The starting design is an 89-residue minibinder with four helices, set against a bacterial DUF4326 domain-containing protein. The structures and binding outcomes described here come from a prediction model and have not been measured.

Target sequence: MPERIQRKRTKGWKMPTNAIYVGRPTSWGNPYADKDNSELVRLFSQNCLTPEFMRSVRSELKGKDLVCWCPLDQLCHADVLLNIANEEAD

Starting binder sequence: SEEEVEEVFEKLEEIDPTLRKELRKLYEAAPPEAQAEILKVLENFVKKVDELDDDDEEDPKEFERLEIDAMDKVKAIVARGKAAAAASS

This is the structural model for those sequences.
Amino acid sequence: MPERIQRKRTKGWKMPTNAIYVGRPTSWGNPYADKDNSELVRLFSQNCLTPEFMRSVRSELKGKDLVCWCPLDQLCHADVLLNIANEEAD
Amino acid sequence: SEEEVEEVFEKLEEIDPTLRKELRKLYEAAPPEAQAEILKVLENFVKKVDELDDDDEEDPKEFERLEIDAMDKVKAIVARGKAAAAASS
């Protein structure tokens, strides 16, 4: 199962080869900031999921682990992206 | 030169492969004058990341800010090029 990975700046940490960074400023990033994580995820889900964006998520992020700065025990827009990218087809 | 371009993008791949891919698309779509400006922005970004990486302390906020600044500058360069092309038709 594709998973969420926390991006780090510690010595020795490297971006995994089968993973995609989905934070700002990439096109996958959540443009909202400076709020509780639950509110940031809500705003992302409410305002950023256009049909065109969702098609890109399904085509490019399927099967990839998604990397962001958020600690794994916190909500993150990357969880939304994982669900969209890896939803089962009809 | 092509060699200088590829060196910058190899360093970007090491820093952030996802960002590199998006920056490469913007670079390749841009006209030559814009490409030269973009390359200078990216060279400066790589240099700033190198200066930050010499510290053992983590600062994800500063790193994210550097990436945002670089992308903002590249997008501004691209936007100016598109406006200039439209005005000249």

The binder rests mainly on the target's loops. Near the start of binder helix 2, Thr18 hydrogen-bonds to the backbone of target Tyr21, and Glu22 to target Ser27. Helix 4 lies across target Pro25 and Trp69. Acidic binder residues form salt bridges with the target's arginines: Asp16 and Glu67 with Arg7, Asp53 with Arg9, and Glu64 with Arg24.

This design is the first baseline. Each variant is built from the baseline and compared with it, replacing it only if it does better.

## Variant 1: Positions 56, 68, 73 and 81

Mutating Asp56 to Gly, Ile68 to Val, Lys73 to Arg and Gly81 to Ala leaves the design about level with the baseline in silico. On helix 4, Val68 still lies against target Arg24 and Pro25, while positions 73 and 81 stay out of the interface. Loop residue 56 gives up a faint contact with target Lys11, and binder Glu64 loses its salt bridge to Arg24, at no evident net cost.

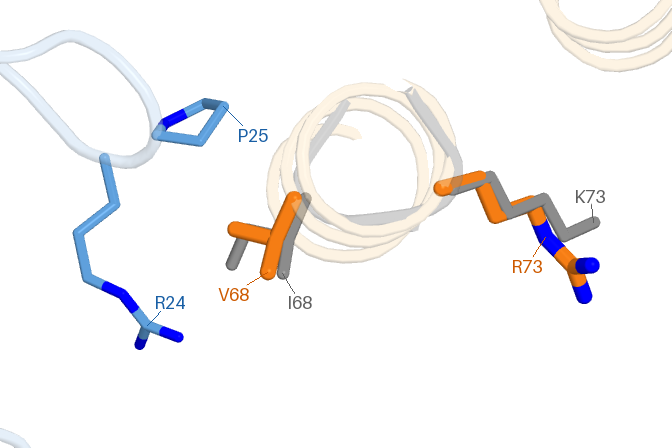
Ile68 to Val and Lys73 to Arg with target Arg24 and Pro25, showing old side chains in gray, new ones in orange and target residues in blue. These views use one predicted model apiece and draw its polar contacts as dashes; a bond that most other predictions lack is treated as absent in the text.

## Variant 2: Position 68

Ile68 to Val alone also performs much like the baseline in silico. Valine is one carbon smaller but still branched and hydrophobic, and it keeps the contacts with target Arg24 and Pro25. Binder Glu64 again loses its salt bridge, which suggests that this pairing is dispensable here.

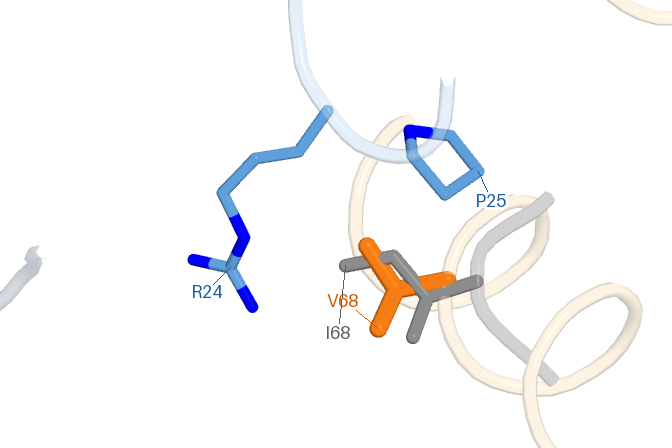
Ile68 to Val beside target Arg24 and Pro25.

## Variant 3: Positions 16, 63, 67 and 71

With Asp16 to Tyr, Phe63 to Glu, Glu67 to Asp and Met71 to Gln, the variant underperforms badly in silico. The model cannot place it reliably on the target. Both acidic partners of target Arg7 change, and helix 4 swaps hydrophobic side chains for polar ones against target Trp69 and Pro25. Any of these mutations could be responsible.

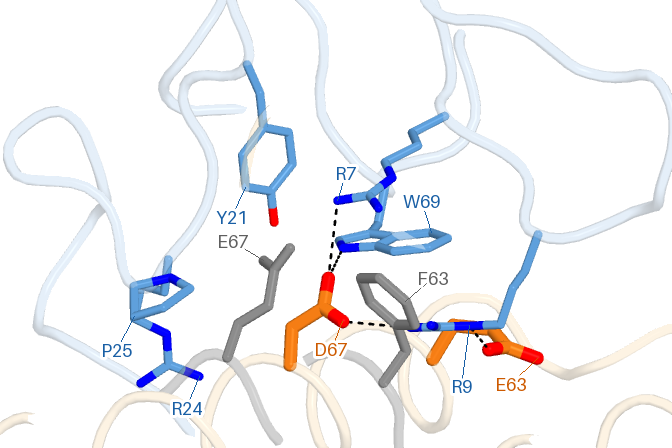
Glu67 to Asp and Phe63 to Glu with target Arg7, Arg9, Pro25 and Trp69.

## Variant 4: Position 15

Ile15 to Asp, on helix 1, underperforms the baseline in silico. This residue hydrogen-bonds to target Arg7 through its backbone, and the bond survives. Farther off, binder Glu22 loses touch with target Thr26. The contacts explain little, though replacing a hydrophobic side chain with a charged one may unsettle the binder's own packing.

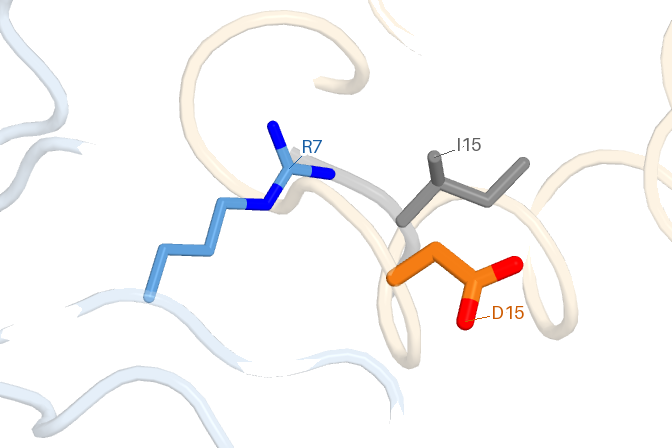
Ile15 to Asp next to target Arg7.

## Variant 5: Position 16

Changing Asp16 to Phe gives a variant that underperforms in silico. In the loop between helices 1 and 2, aspartate sits against target Tyr21 and forms a salt bridge with Arg7. With phenylalanine, no dependable binding arrangement emerges. A large nonpolar ring may fit poorly in this partly charged spot.

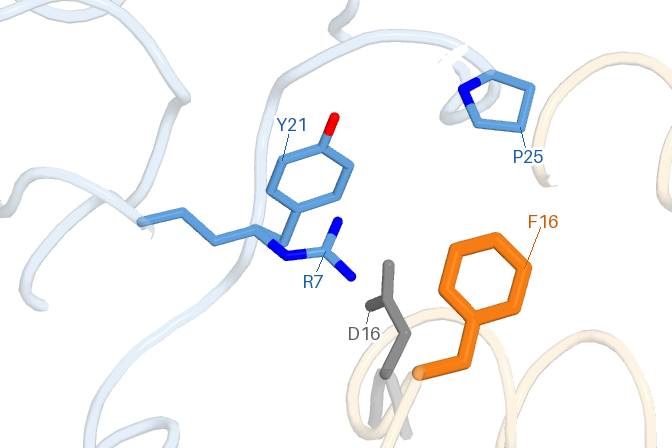
Asp16 to Phe among target Arg7, Tyr21 and Pro25.

## Variant 6: Position 63

Phe63 to Ala, on helix 4, roughly matches the baseline in silico. The phenylalanine touches target Arg7, Arg9 and Trp69. Alanine still reaches Arg9 and Trp69, and binder Leu52 picks up a contact with Arg9. The ring therefore seems less important than its central position suggests.

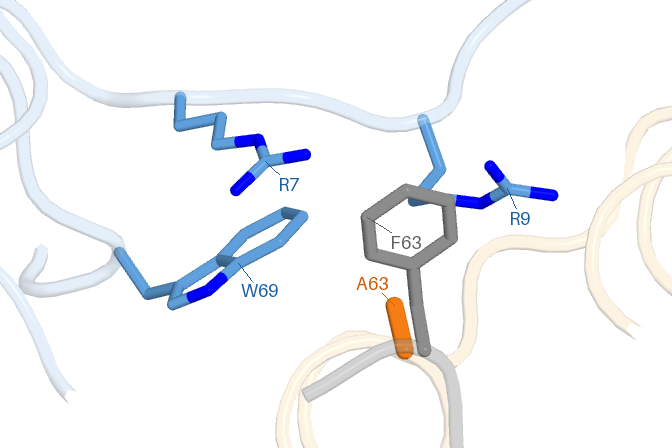
Phe63 to Ala with target Arg7, Arg9 and Trp69.

## Variant 7: Positions 17, 18, 56 and 64

The combination of Pro17 to Met, Thr18 to Tyr, Asp56 to Trp and Glu64 to Asp underperforms by a wide margin in silico. Its placement on the target becomes uncertain. In the baseline, Pro17 meets target Met15, and Thr18 nestles against Ile20, Tyr21 and Thr26. Larger residues could crowd that patch, but the mutations near target Lys11 and Arg24 may also contribute.

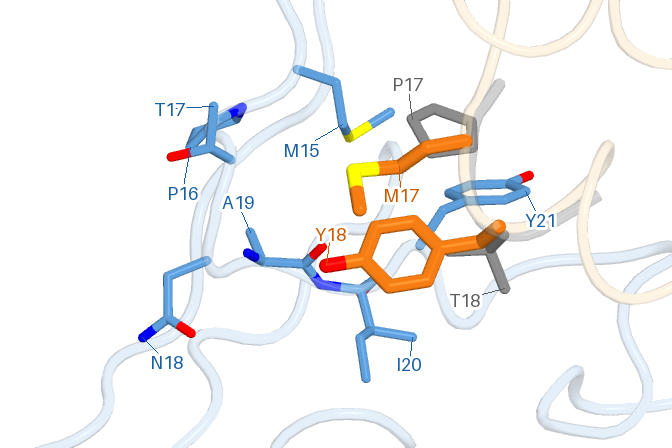
Thr18 to Tyr and Pro17 to Met, laid onto the baseline's pose, near target Met15, Ile20 and Tyr21.

## Variant 8: Positions 17 and 22

Pro17 to Ser with Glu22 to Thr, both on helix 2, heavily underperforms in silico. The model finds no convincing fit. Threonine is probably too short to reproduce glutamate's hydrogen bonds to the side chain and backbone of target Ser27. Serine lacks the rigid ring that proline presents to target Met15. Their separate effects are unknown.

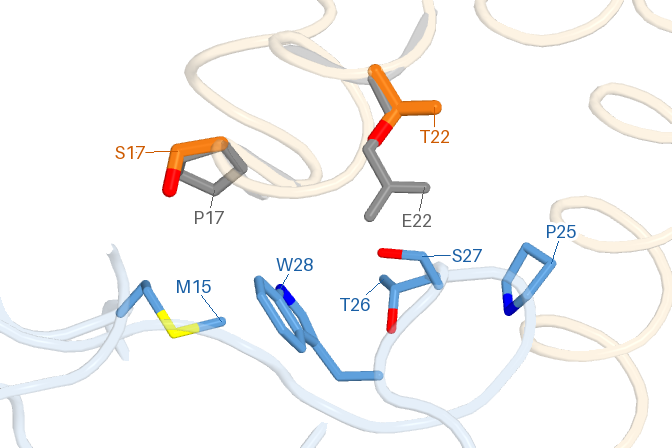
Glu22 to Thr and Pro17 to Ser with target Met15, Thr26 and Ser27.

## Variant 9: Position 67

On its own, Glu67 to Asp underperforms severely in silico. From helix 4, glutamate lies along target Pro25 and forms a salt bridge with Arg7. Aspartate has the same charge and is just one methylene shorter, yet the binder no longer settles into a reliable position. Reach appears to matter, and aspartate also suits helices less well. This mutation could be enough to explain variant 3.

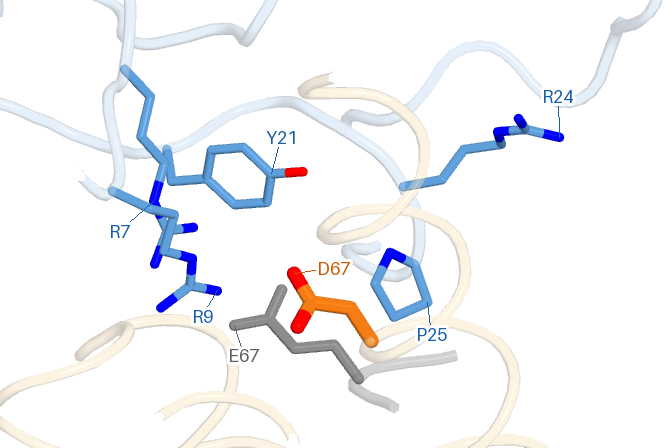
Glu67 to Asp with target Arg7, Arg24 and Pro25.

## Variant 10: Position 16

Asp16 to Asn outperforms the baseline in silico and is carried forward. The loop residue stays against target Tyr21 but gives up its contact and salt bridge with Arg7. At target Arg9, binder Leu52 gains a contact while Asp53 loses its salt bridge.

These contacts do not readily explain the gain. Together with the phenylalanine result, they suggest that position 16 suits a small polar side chain that need not be charged, perhaps because binder Glu67 already pairs with Arg7.

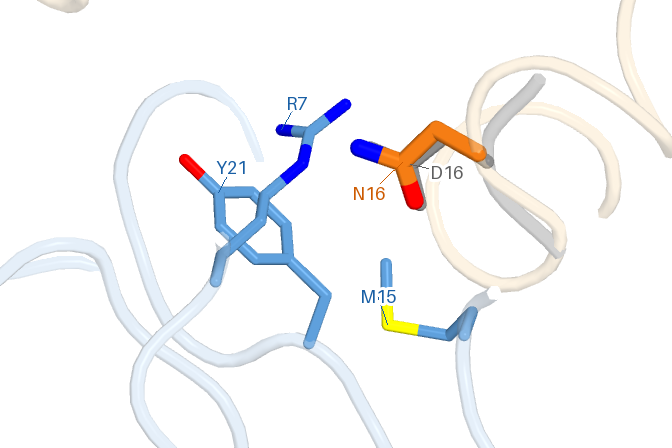
Asp16 to Asn with target Arg7, Met15 and Tyr21.

## Variant 11: Positions 58 and 88

Pairing Glu58 to Thr with Ser88 to Leu outperforms the baseline in silico, and both mutations are kept. Loop residue 58 touched target Arg9 and Thr10 in the starting design but has already lost those contacts in the baseline. Neither Thr58 nor Leu88, at the end of helix 4, holds a lasting contact, and binder Leu52 slips off Arg9. The interface offers no explanation for the improvement.

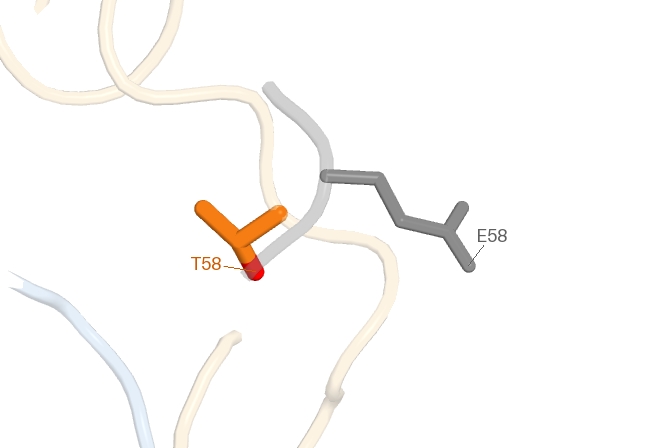
Glu58 to Thr, with the old binder laid onto the new pose and no target residue near enough to draw.

## Variant 12: Positions 63, 64, 67 and 71

Helix 4 takes Phe63 to Tyr, Glu64 to Tyr, Glu67 to Pro and Met71 to Gln, and the result underperforms drastically in silico. No trustworthy complex is predicted. The mutations remove the glutamates that pair with target Arg24 and Arg7, and put a polar group where methionine meets Pro25. Proline may also kink the helix, although no single cause can be isolated.

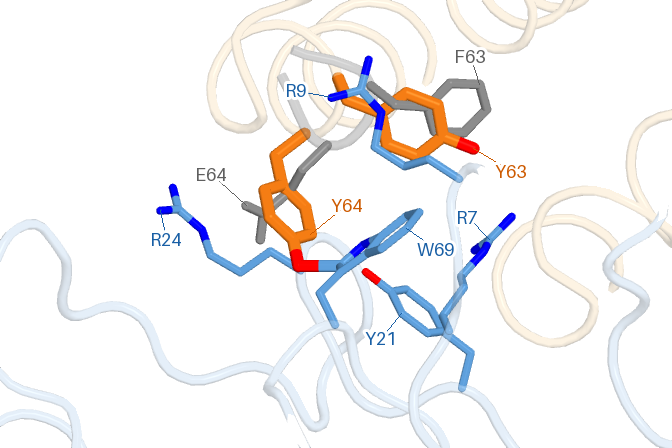
Glu64 to Tyr and Phe63 to Tyr with target Arg7, Arg9, Arg24 and Trp69.

## Variant 13: Position 13

Glu13 to Arg makes no appreciable difference in silico. Neither side chain engages the target from this position on helix 1, which probably explains why reversing the charge is tolerated.

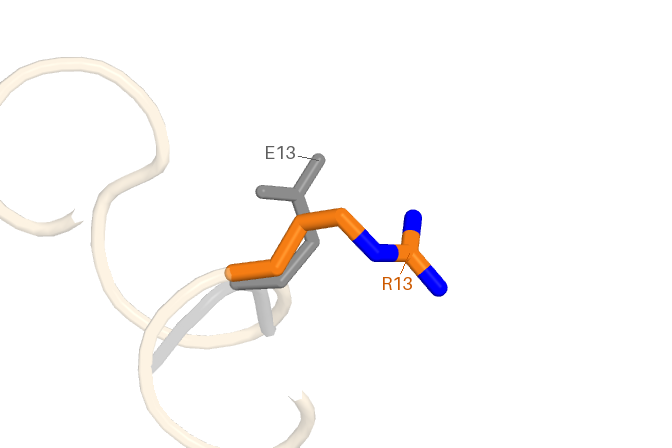
Glu13 to Arg, with no target residue close enough to draw.

## Variant 14: Positions 63 and 64

Together, Phe63 to Tyr and Glu64 to Asp underperform the baseline in silico. Tyr63 keeps target Arg9 and Trp69 but loses Arg7. Asp64 retains both the salt bridge to target Arg24 and the contact with Trp69 that Glu64 makes in this baseline. Binder Glu14 gains a salt bridge to Arg9, and Asn16 touches Arg7.

Since Ala63 also lost Arg7 without penalty, the contacts leave the decline unexplained. The added hydroxyl or the shorter acid could be unfavorable on helix 4.

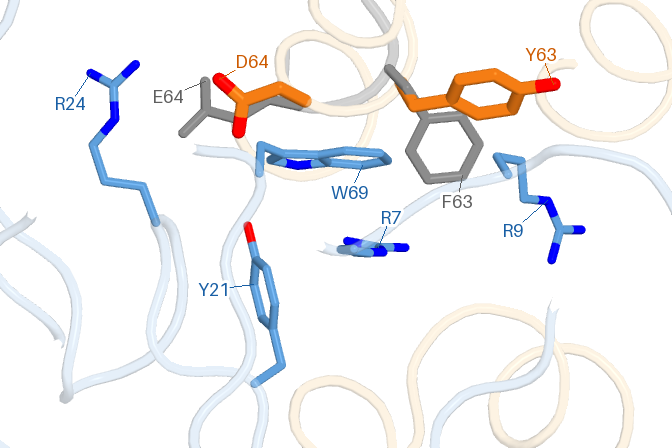
Phe63 to Tyr and Glu64 to Asp with target Arg7, Arg9, Arg24 and Trp69.

## Variant 15: Position 19

With Leu19 to Met, on helix 2, the design is on a par with the baseline in silico. Leucine rests against target Pro25, whereas methionine only grazes Pro25 and Thr26. A looser hydrophobic contact seems acceptable here, perhaps because helix 4 also covers that proline.

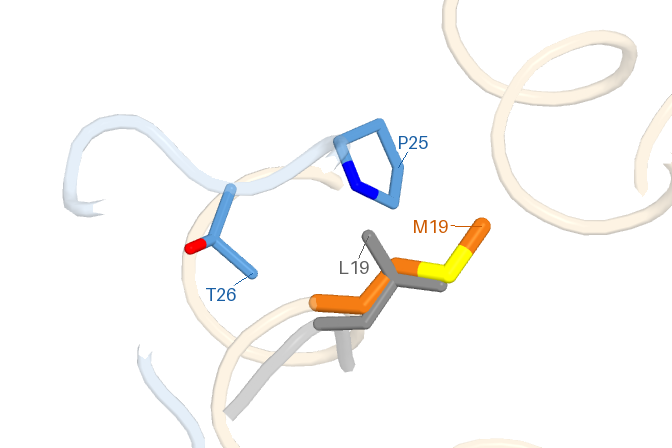
Leu19 to Met beside target Pro25 and Thr26.

## Variant 16: Positions 5, 40, 49 and 89

A variant carrying Val5 to Pro, Lys40 to Arg, Val49 to Glu and Ser89 to Gln outperforms the baseline in silico and takes its place. On helix 3, Val49 only brushed target Arg9, whereas Glu49 forms a salt bridge with it. Position 5 on helix 1, position 40 on helix 3 and the terminal position 89 remain clear of the target. The new charge pair is a plausible contributor, but it is not tested alone.

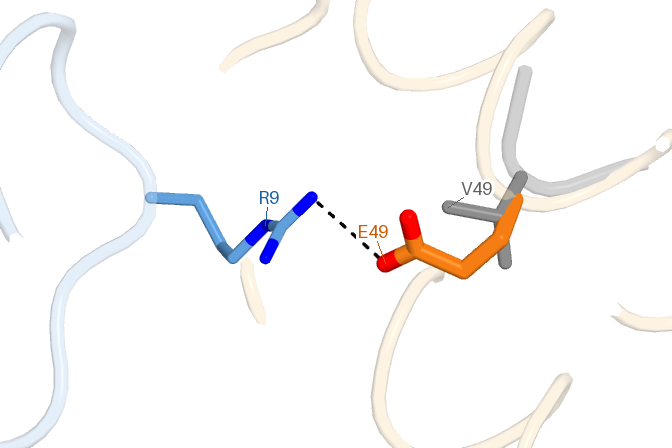
Val49 to Glu next to target Arg9.

## Variant 17: Positions 16, 22, 64 and 67

Combining Asn16 to Gly, Glu22 to Lys, Glu64 to Asp and Glu67 to Asp underperforms sharply in silico. The model cannot settle on where the binder sits. Glycine removes the side chain beside target Tyr21, lysine cannot accept hydrogen bonds from Ser27 as glutamate can, and the acids facing Arg24 and Arg7 are shortened. Asp67 alone was very damaging earlier, so the others' share is unclear.

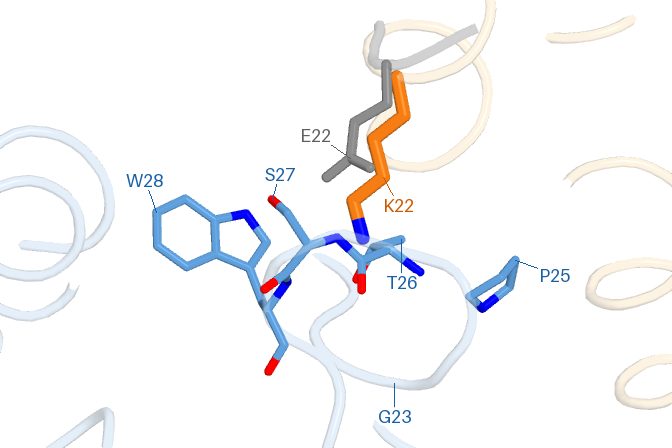
Glu22 to Lys, laid onto the baseline's pose, near target Pro25, Thr26, Ser27 and Trp28.

## The final design

Variant 16 is the best design overall and far outperforms the start in silico, with a confidently predicted interface. It carries Val5 to Pro, Asp16 to Asn, Lys40 to Arg, Val49 to Glu, Glu58 to Thr, Ser88 to Leu and Ser89 to Gln.

Final binder sequence: SEEEPEEVFEKLEEINPTLRKELRKLYEAAPPEAQAEILRVLENFVKKEDELDDDDETDPKEFERLEIDAMDKVKAIVARGKAAAAALQ

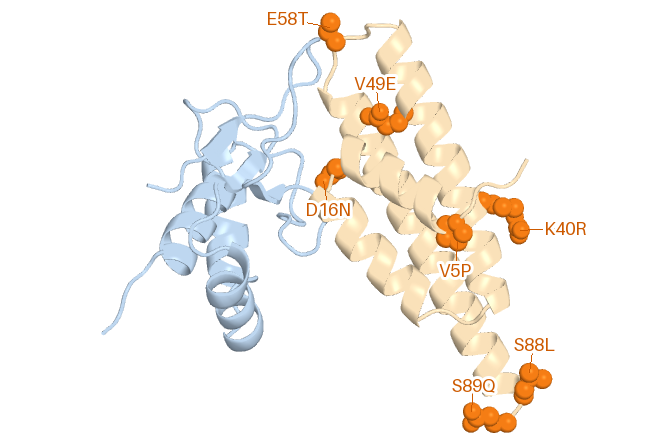
The whole final complex, with the target in pale blue, the binder in pale orange and side chains that differ from the start as orange spheres.

## What this target wants

The predictions favor acidic side chains long enough to reach the target's basic loops. The clearest case is binder Glu67 at target Arg7, where even aspartate is very costly. In the final model, binder Glu49 and Asp53 also pair with Arg9, Asp56 with Lys11 and Glu64 with Arg24. These salt bridges are not all equal, and the one at Arg24 can lapse with little effect.

Around target Tyr21, the predictions favor a small, neutral, polar residue at binder position 16. They also support keeping Pro17 against target Met15, Thr18 bonded to the Tyr21 backbone and Glu22 bonded to Ser27, though these are only changed in groups.

Hydrophobic binder residues at 19, 68 and 71 cover target Pro25, while Pro60 and Phe63 meet Trp69. There is some latitude here, since Met19, Val68 and Ala63 are each tolerated.

The predictions argue against shortening Glu67, putting an aromatic ring at 16, replacing Ile15 with aspartate, or combining Tyr63 with Asp64. They also discourage changing several of the main contacts on helix 2 or helix 4 at once.